The target was a short-chain alcohol dehydrogenase, one of a large family of enzymes that use nicotinamide cofactors. Its binding site was a stretch of helices and loops in which exposed aliphatic and aromatic side chains lay among several arginines.

Target sequence: MSNKWTAADVPDQTGRVAVVTGANSGLGFDTAAVLADKGAHVVLAVRNLDKGKEAADRITSKSPNAVVSLQELDLTSLDSVRTAADQLRADYPRIDLLINNAGVMYVPTRESTKDGFEMQLGTNHLGAFALTGQLLDNMLPVEGSRVIAVSSVGHRILARIHFDDLQLERKYNRVEAYGQSKLANLLFTYELQRRLAAKGTPTIAAAAHPGFSDTELMRHLPGFIPDFIWRALTQPADMGALPILRAATDPNVQGGQYYGPDGIGEVRGHPKVVESSAQSHDEGLQRRLWTVSEELTGVTFPV

Starting minibinder, 81 residues: FAEALKKVAREIIKEADDNDDTIAMKKELRKRIKKYDDLVEAGDEENAKKQYDALNIAVRLAIGLMMLEANEKEEKEDKNN

In silico complex, binder last:
């Protein structure tokens, strides 16, 4: 019997607070909408509050009883992250879910964040690291609380942690930069889970990736790609949120698990536990990245 | 399905315009094809399957890069109008 876990399988979320980053569009929106429909108080942590308001209105239009709040958050700025974390801690003394969904992909040329970080590493990893560290006090005492990182199959391709040039100042390749940031998401998750378990807290850390979803870019599909190959390499957009939702909500999830599609190559299908690359499990890399991330962000975790 | 995937990978290597990003992806595709073929020849089915999965991912990412670059060219042309 195939395990066809869907949004219908998301348990009742009434009484829970879920912070979802990048929630105004795409996977973050889809994730937030399902959680809100299931009764969660969803906080849309977004860079653009006008876009956030539009997303909140879309959610309440489809789920009239949904409780949706906005939080301004710019992951390219540690000052913005600190301000957002202060506000979130004050507004939400108990946070059940932190879903670090926001990210950028394939920035064409090397760009720096306001803190001097390479844009993909800074946004996808260091910003999320800083946010998580500053919210964790409101999560650690909460039974069933979870920190979810969103990685990518890209963590396997041209991916390593460039400790000698973390900011890719000497050579920038948009695919390598993306791969580094998404590998960092997994290294962070596994180290965080080890620390959470050692402290004996109820909080767990887990990760997910959406597989490959079809997009508006289909009009640019190269003509030499057979249609049947492309269909085997993609899935409908709404399916991409399911691994994130399962990691965040399924009571059977264990800390340190990584969820992705169940199809060939983890490209498409329903969510299941999947394996990440061998290097993502290297504890030395996990600890080294953690130390460097604390140094770069100035954030020290309570675990 | 492995032969179809390798054929697509070889067509990407042949057809994609060269730039710093696509050159890196072409090298990755060549590497994954060679690793897969070597493991199949050695009879290492478990590791060959892992390399097939890696090749699958690399092909998808390379196609995505080509689509994204084409869209970026279109957006630049629209701004010039």
């Amino acid at each position: 019997m195939s395990n066809k876990w869907t949004a219908a399988d998301v348990p009742d979320q009434t009484g829970r607070v879920a912070v979802v980053t990048g929630a105004n569009s795409g996977l973050g929106f889809d994730t937030a909408a399902v959680l809100a429909d299931k009764g969660a108080h969803v906080v849309l942590a977004v860079r653009n509050l006008d876009k956030g308001k539009e997303a909140a209105d879309r959610i309440t239009s489809k789920s009239p009883n949904a409780v949706v709040s906005l939080q301004e958050l710019d992951l390219t700025s540690l000052d913005s992250v600190r301000t957002a974390a202060d506000q979130l801690r004050a507004d939400y003394p108990r946070i059940d879910l932190l879903i670090n969904n926001a990210g950028v992909m394939y920035v064409p040329t090397r760009e720096s964040t306001k803190d001097g970080f390479e844009m993909q590493l800074g946004t996808n990893h260091l910003g999320a690291f800083a946010l998580t560290g500053q919210l964790l006090d409101n999560m650690l005492p909460v039974e069933g609380s979870r920190v979810i990182a969103v990685s990518s199959v890209g963590h396997r391709i041209l991916a390593r942690i460039h400790f000698d040039d973390l900011q890719l100042e000497r050579k920038y390749n948009r695919v390598e930069a993306y791969g580094q940031s998404k590998l960092a998401n997994l290294l962070f998750t596994y180290e965080l889970q080890r620390r959470l378990a050692a402290k004996g807290t109820p909080t767990i850390a887990a990760a997910a990736h959406p597989g490959f979803s079809d997009t508006e870019l289909m009009r640019h599909l190269p003509g030499f790609i057979p249609d049947f190959i492309w269909r085997a390499l993609t899935q409908p957009a709404d399916m991409g949120a399911l691994p994130i939702l399962r990691a965040a909500t399924d009571p059977n999830v264990q800390g340190g698990q990584y969820y992705g599609p169940d199809g060939i190559g983890e490209v498409r299908g329903h969510p299941k536990v999947v394996e990440s690359s061998a290097q993502s499990h290297d504890e030395g890399l996990q600890r080294r990245l953690w130390t460097v991330s604390e140094e770069l962000t100035g954030v020290t975790f309570p675990v | 399905f492995a032969e179809a995937l390798k054929k697509v990978a070889r067509e990407i290597i042949k057809e994609a315009d060269d730039n710093d990003d696509t050159i890196a992806m072409k090298k990755e595709l060549r590497k994954r094809i060679k690793k897969y073929d070597d493991l199949v020849e050695a009879g290492d089915e478990e590791n060959a399957k892992k390399q097939y999965d890696a090749l699958n991912i690399a092909v998808r990412l390379a196609i995505g890069l080509m689509m994204l670059e084409a869209n970026e060219k279109e957006e630049k042309e629209d701004k010039n109008n």

The binder's third helix made most of the interface, with support from the other two. Structures and outcomes alike were computed rather than measured, with each mutation judged by its modelled interface. Each trial altered the current lead, which at first was the starting design.

## Trial 1: Position 57

The first mutation was I to L at position 57, in the third helix, where isoleucine rested against the target's V153 and I157. It was predicted to impair binding and was dropped. The variant could not be placed reliably on the target, so its contacts were unknown. Since the two residues are equal in size and similarly hydrophobic, the site may have favored isoleucine's branching near the backbone.

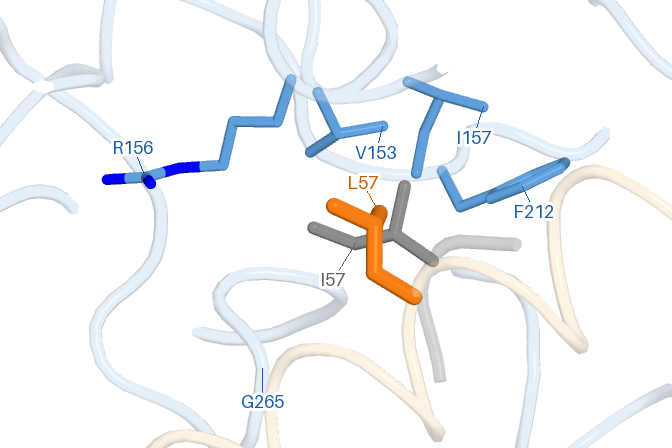
I to L at position 57 near the target's V153 and I157, with the old side chain gray, the new one orange and target residues blue. Here and below, any dashes link polar atoms that lie close in one sampled model; the discussion ignores those that don't recur across predictions.

## Trial 2: Position 69

The binder's E69, also in the third helix, formed a salt bridge with the target's R174. Changing E to N at position 69 gave a predicted loss, and glutamate stayed. No trustworthy model of the complex emerged, but the shorter, neutral asparagine presumably gave up some attraction to the arginine.

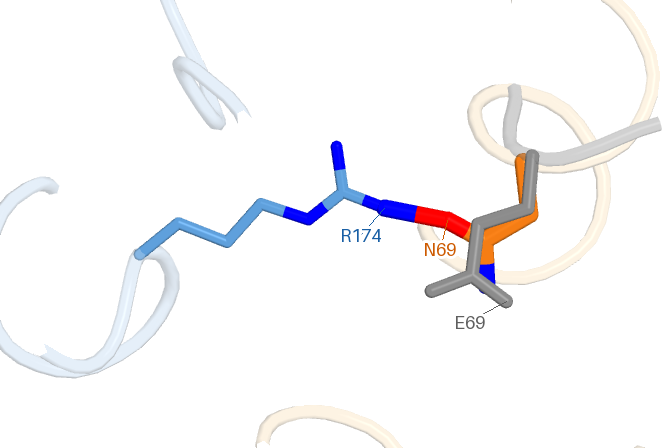
E to N at position 69, beside the target's R174.

## Trial 3: Position 66

M to E at position 66 replaced a third-helix methionine that lay against the target's P222 and F224. This mutation was predicted to impair binding and was set aside. The binder's placement became uncertain, possibly because proline and phenylalanine rings offer a carboxylate little in return for the water it must shed.

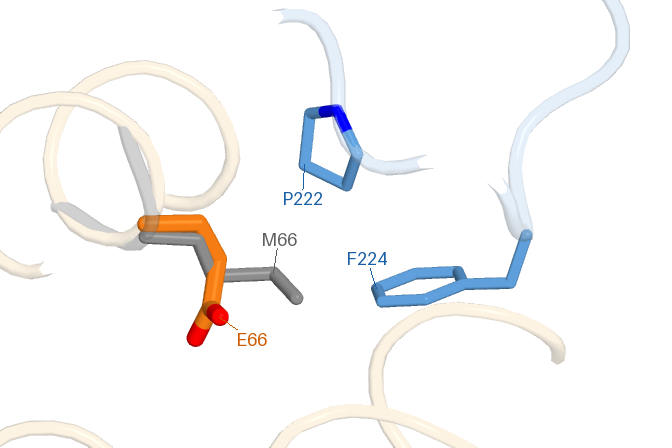
M to E at position 66, with the target's P222 and F224.

## Trial 4: Position 65

The neighboring binder residue, L65, touched the target's Y106, R174 and V175. A predicted loss followed from L to Q at position 65, so the starting design remained the current lead. There was no dependable structure to inspect, though a polar amide probably suited the tyrosine ring and valine less well than leucine had.

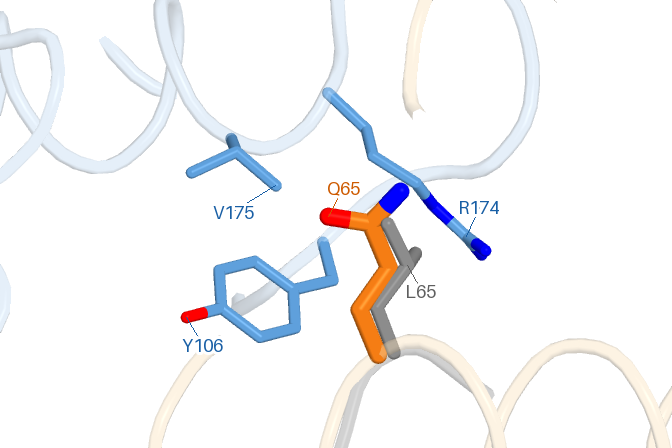
L to Q at position 65, among the target's Y106, R174 and V175.

## Trial 5: Position 54

A to L at position 54 enlarged a third-helix residue that only grazed the target's I157. The result was a large predicted gain, and the variant became the current lead. L54 settled against the target's R156, probably reaching a surface too distant for alanine; despite its charged tip, arginine has a hydrocarbon stem that suits nonpolar partners. Elsewhere, the binder's R60 traded the target's W230 for V267, and its V8 left the target's I229.

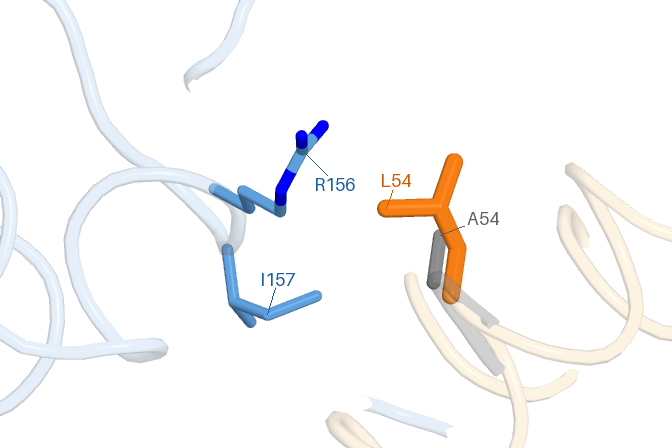
A to L at position 54, near the target's R156 and I157.

## Trial 6: Position 52

The binder's Y52, in the third helix, made only glancing contact with the target's I264. Y to F at position 52 was predicted to improve binding and was carried forward with L54. Phenylalanine packed against that isoleucine, suggesting that the ring fitted a nonpolar neighbor better without its hydroxyl. In the first helix, A4 gained contact with the target's F228 and I229, and V8 returned to I229, while the binder's R60 left the target's V267.

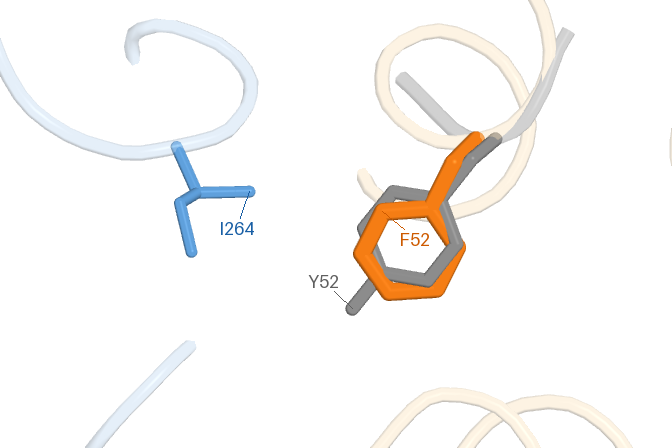
Y to F at position 52, beside the target's I264.

## Trial 7: Position 67

M to H at position 67 altered a third-helix residue nestled among the target's L217, H220, L221 and W230. The predicted loss was large, and methionine was retained. Histidine kept L217 and H220 but lost L221 and W230, so its rigid, polar ring seemed a poor substitute for a flexible, nonpolar chain. The binder's F52, D53 and R60 also parted from the target's I264, G265 and W230, respectively.

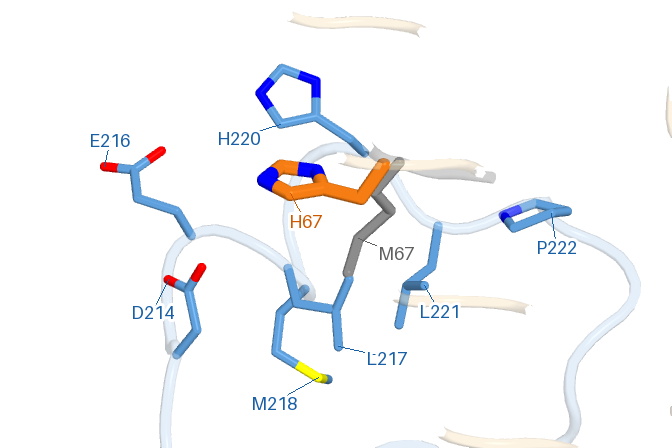
M to H at position 67, with the target's L217, H220 and L221.

## Trial 8: Position 52

F to D at position 52 put a small acid in place of the ring resting on the target's I264. It was predicted to impair binding severely, and F52 stayed. Aspartate found no lasting partner, and the binder's F1 and A4 lost contacts as well. The order of preference, phenylalanine over tyrosine and far over aspartate, was consistent with a need for nonpolar surface here.

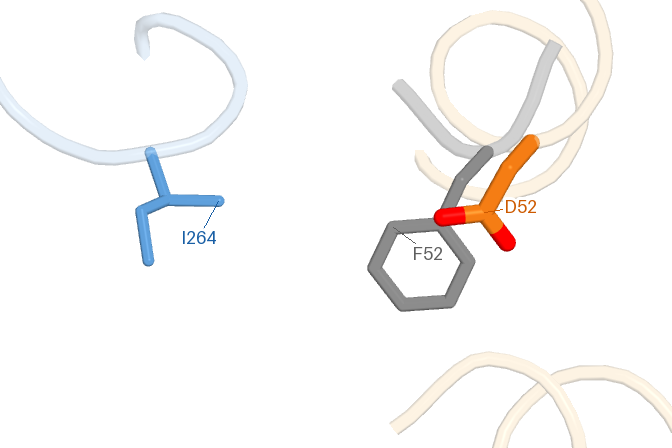
F to D at position 52, beside the target's I264.

## Trial 9: Position 8

In the first helix, V8 touched the target's P226 and I229. V to W at position 8 brought a predicted loss and was discarded. Tryptophan reached the target's I229 and L233, but the binder's F1 lost I229 and A232, and its A4 lost F228. The bulky ring may have made its own contacts at the expense of its neighbors.

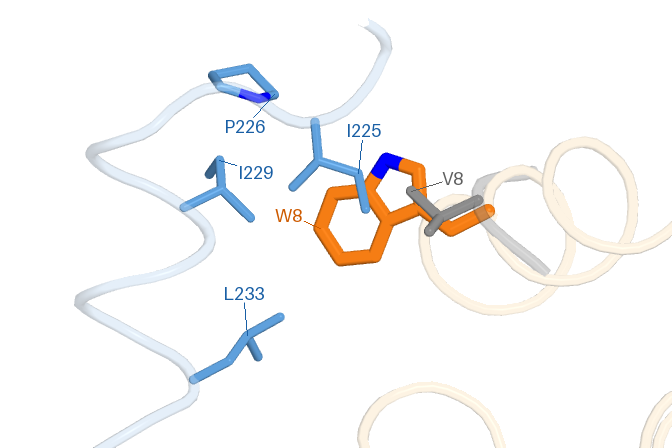
V to W at position 8, near the target's P226, I229 and L233.

## Trial 10: Position 21

D to Y at position 21 replaced a second-helix aspartate that leaned on the target's R174 and hydrogen-bonded to its backbone. With a predicted loss, the current lead stood. Tyrosine touched the target's R174 and V175 but lacked the hydrogen bond, and several other contacts shifted. The added packing apparently did not repay the loss of a well-placed polar interaction.

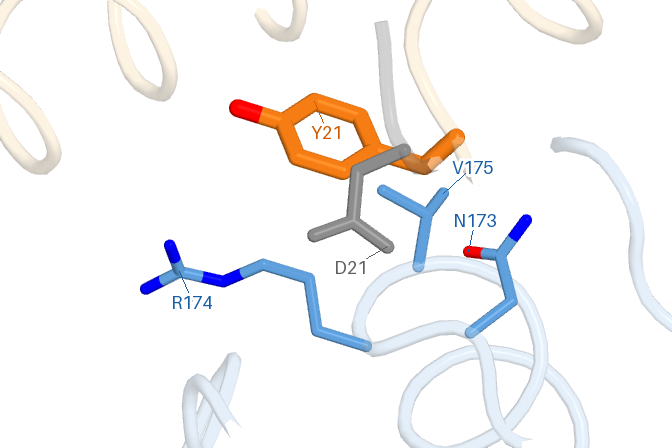
D to Y at position 21, with the target's N173, R174 and V175.

## Trial 11: Position 72

Late in the third helix, E72 touched the target's P108 and formed a salt bridge with R174. E to D at position 72 was predicted to impair binding and was not kept. Aspartate preserved the bridge but lost P108, while the binder's L65 left the target's Y106. Holding the bridge with a shorter side chain may have disturbed nearby packing, and aspartate also suits helices less well.

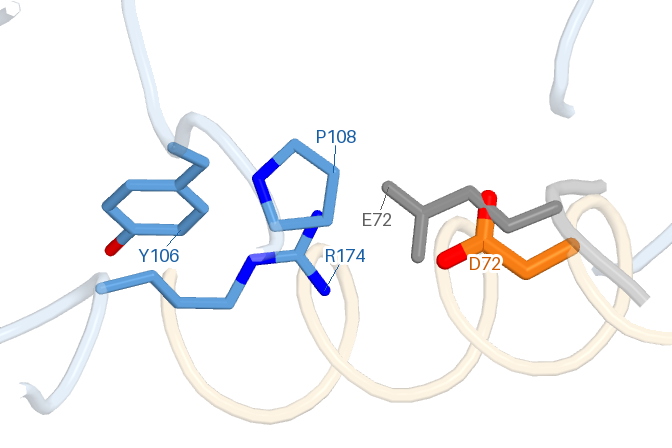
E to D at position 72, near the target's Y106, P108 and R174.

## Trial 12: Position 1

F to L at position 1 changed the binder's terminal loop residue, which lay on the target's I229 and A232. The outcome was a predicted loss, so phenylalanine remained. Leucine held no stable contact, and the binder's A4 and F52 also lost their packing. The broader aromatic side chain had probably helped to seat this end of the binder.

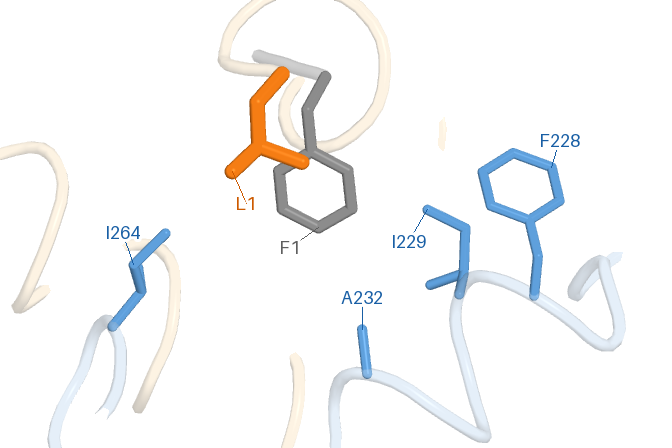
F to L at position 1, with the target's F228, I229 and A232.

## Trial 13: Position 24

The second helix's A24 lightly brushed the target's L158, N173 and E176. A to P at position 24 left predicted binding essentially unchanged and was not adopted. Proline packed against the target's L158. That contact may have offset proline's usual cost in a helix, although the contacts alone could not establish this.

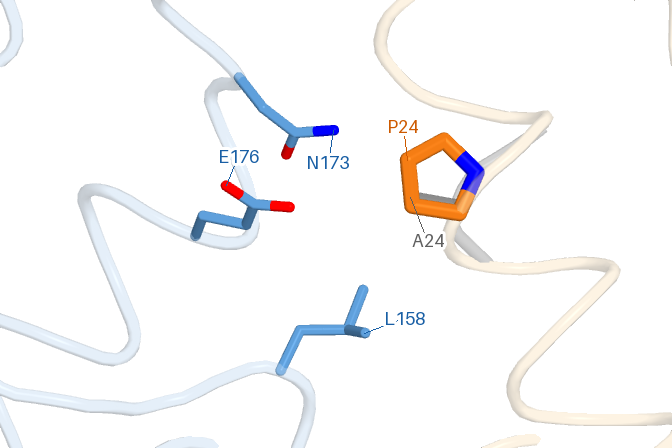
A to P at position 24, near the target's L158, N173 and E176.

## Trial 14: Position 56

N to V at position 56 replaced a third-helix residue that scarcely reached the target's L233, I264 and V267. A predicted gain made this variant the current lead. Valine lay against the target's G265, with no contact changes elsewhere. Glycine leaves its backbone accessible, and a compact nonpolar side chain plausibly fitted there better than an amide.

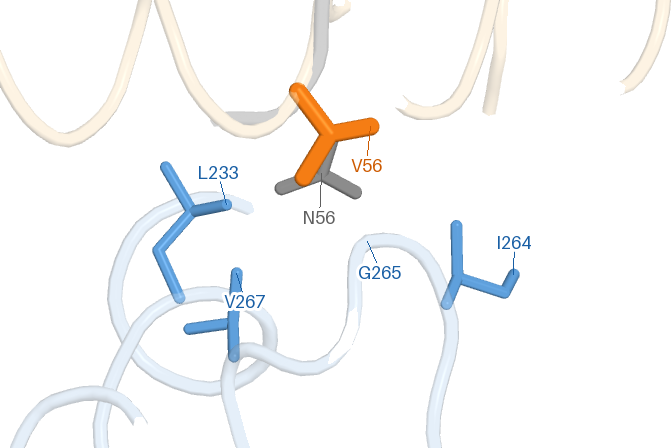
N to V at position 56, among the target's L233, I264, G265 and V267.

## Trial 15: Position 72

E to A at position 72 removed the glutamate that touched the target's P108 and paired with R174. Predicted binding was about the same, and the current lead kept E72. Alanine had no persistent partner, but the binder's D21 and E69 formed salt bridges with R174. These may have compensated, and alanine's preference for helices could also explain why it was tolerated where aspartate was not.

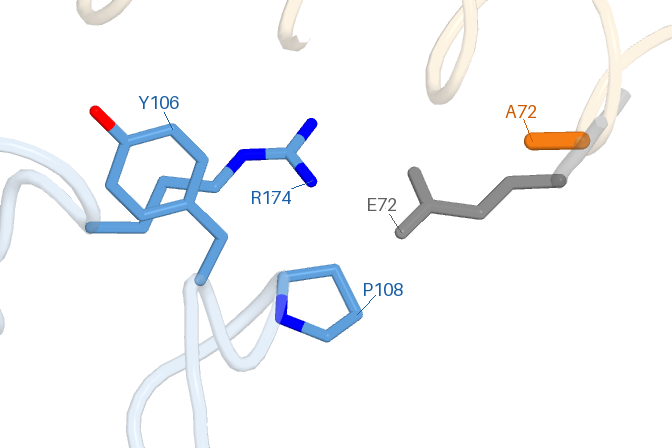
E to A at position 72, near the target's Y106, P108 and R174.

## Trial 16: Position 71

In the third helix, N71 touched the target's L217 and H220 and hydrogen-bonded to R219. N to F at position 71 made little predicted difference and was not carried forward. Phenylalanine kept both packing partners without the hydrogen bond, suggesting that the bond mattered little or that the larger ring made up for it.

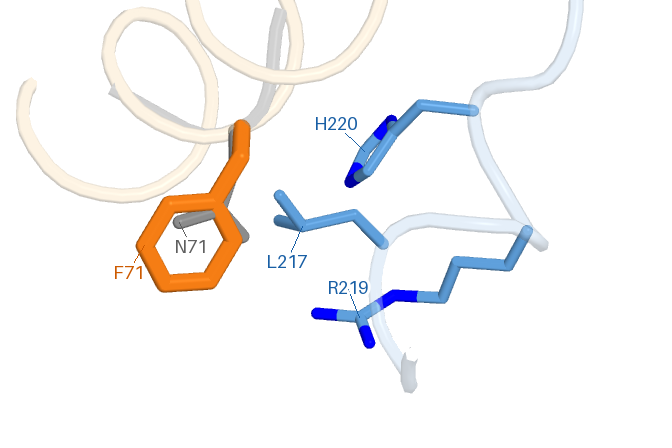
N to F at position 71, with the target's L217, R219 and H220.

## The final design and the target's preferences

The best design came from trial 14 and combined A to L at position 54, Y to F at position 52 and N to V at position 56. It showed a large predicted gain over the start, with a confidently modelled interface.

Final sequence: FAEALKKVAREIIKEADDNDDTIAMKKELRKRIKKYDDLVEAGDEENAKKQFDLLVIAVRLAIGLMMLEANEKEEKEDKNN

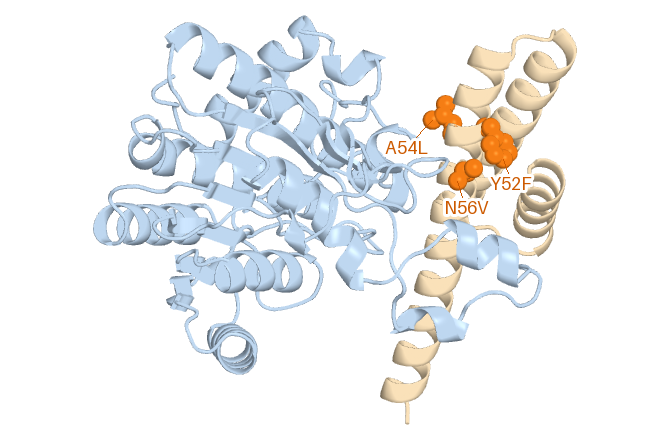
The final complex, with the target pale blue, the binder pale orange and the side chains that differ from the start as orange spheres.

The predictions favored a third helix rich in well-fitted nonpolar side chains. The gains came where a marginal contact became real packing: the binder's L54 against the target's R156, F52 against I264, and V56 against G265. Along the same helix, they favored isoleucine at 57, leucine at 65 and methionine at 66 and especially 67. At the binder's amino end, they preferred an aromatic F1 and a compact V8.

Around the target's R174, the predictions favored the binder's acidic D21 and E69, whereas the hydrogen bond of N71 and the salt bridge of E72 were each replaceable. The changes to avoid were polar or charged residues at the nonpolar positions, above all 52 and 67, and bulky rings at 8 and 21. Even conservative exchanges, such as leucine at 57 or aspartate at 72, carried a predicted loss, suggesting that shape mattered along with chemical class.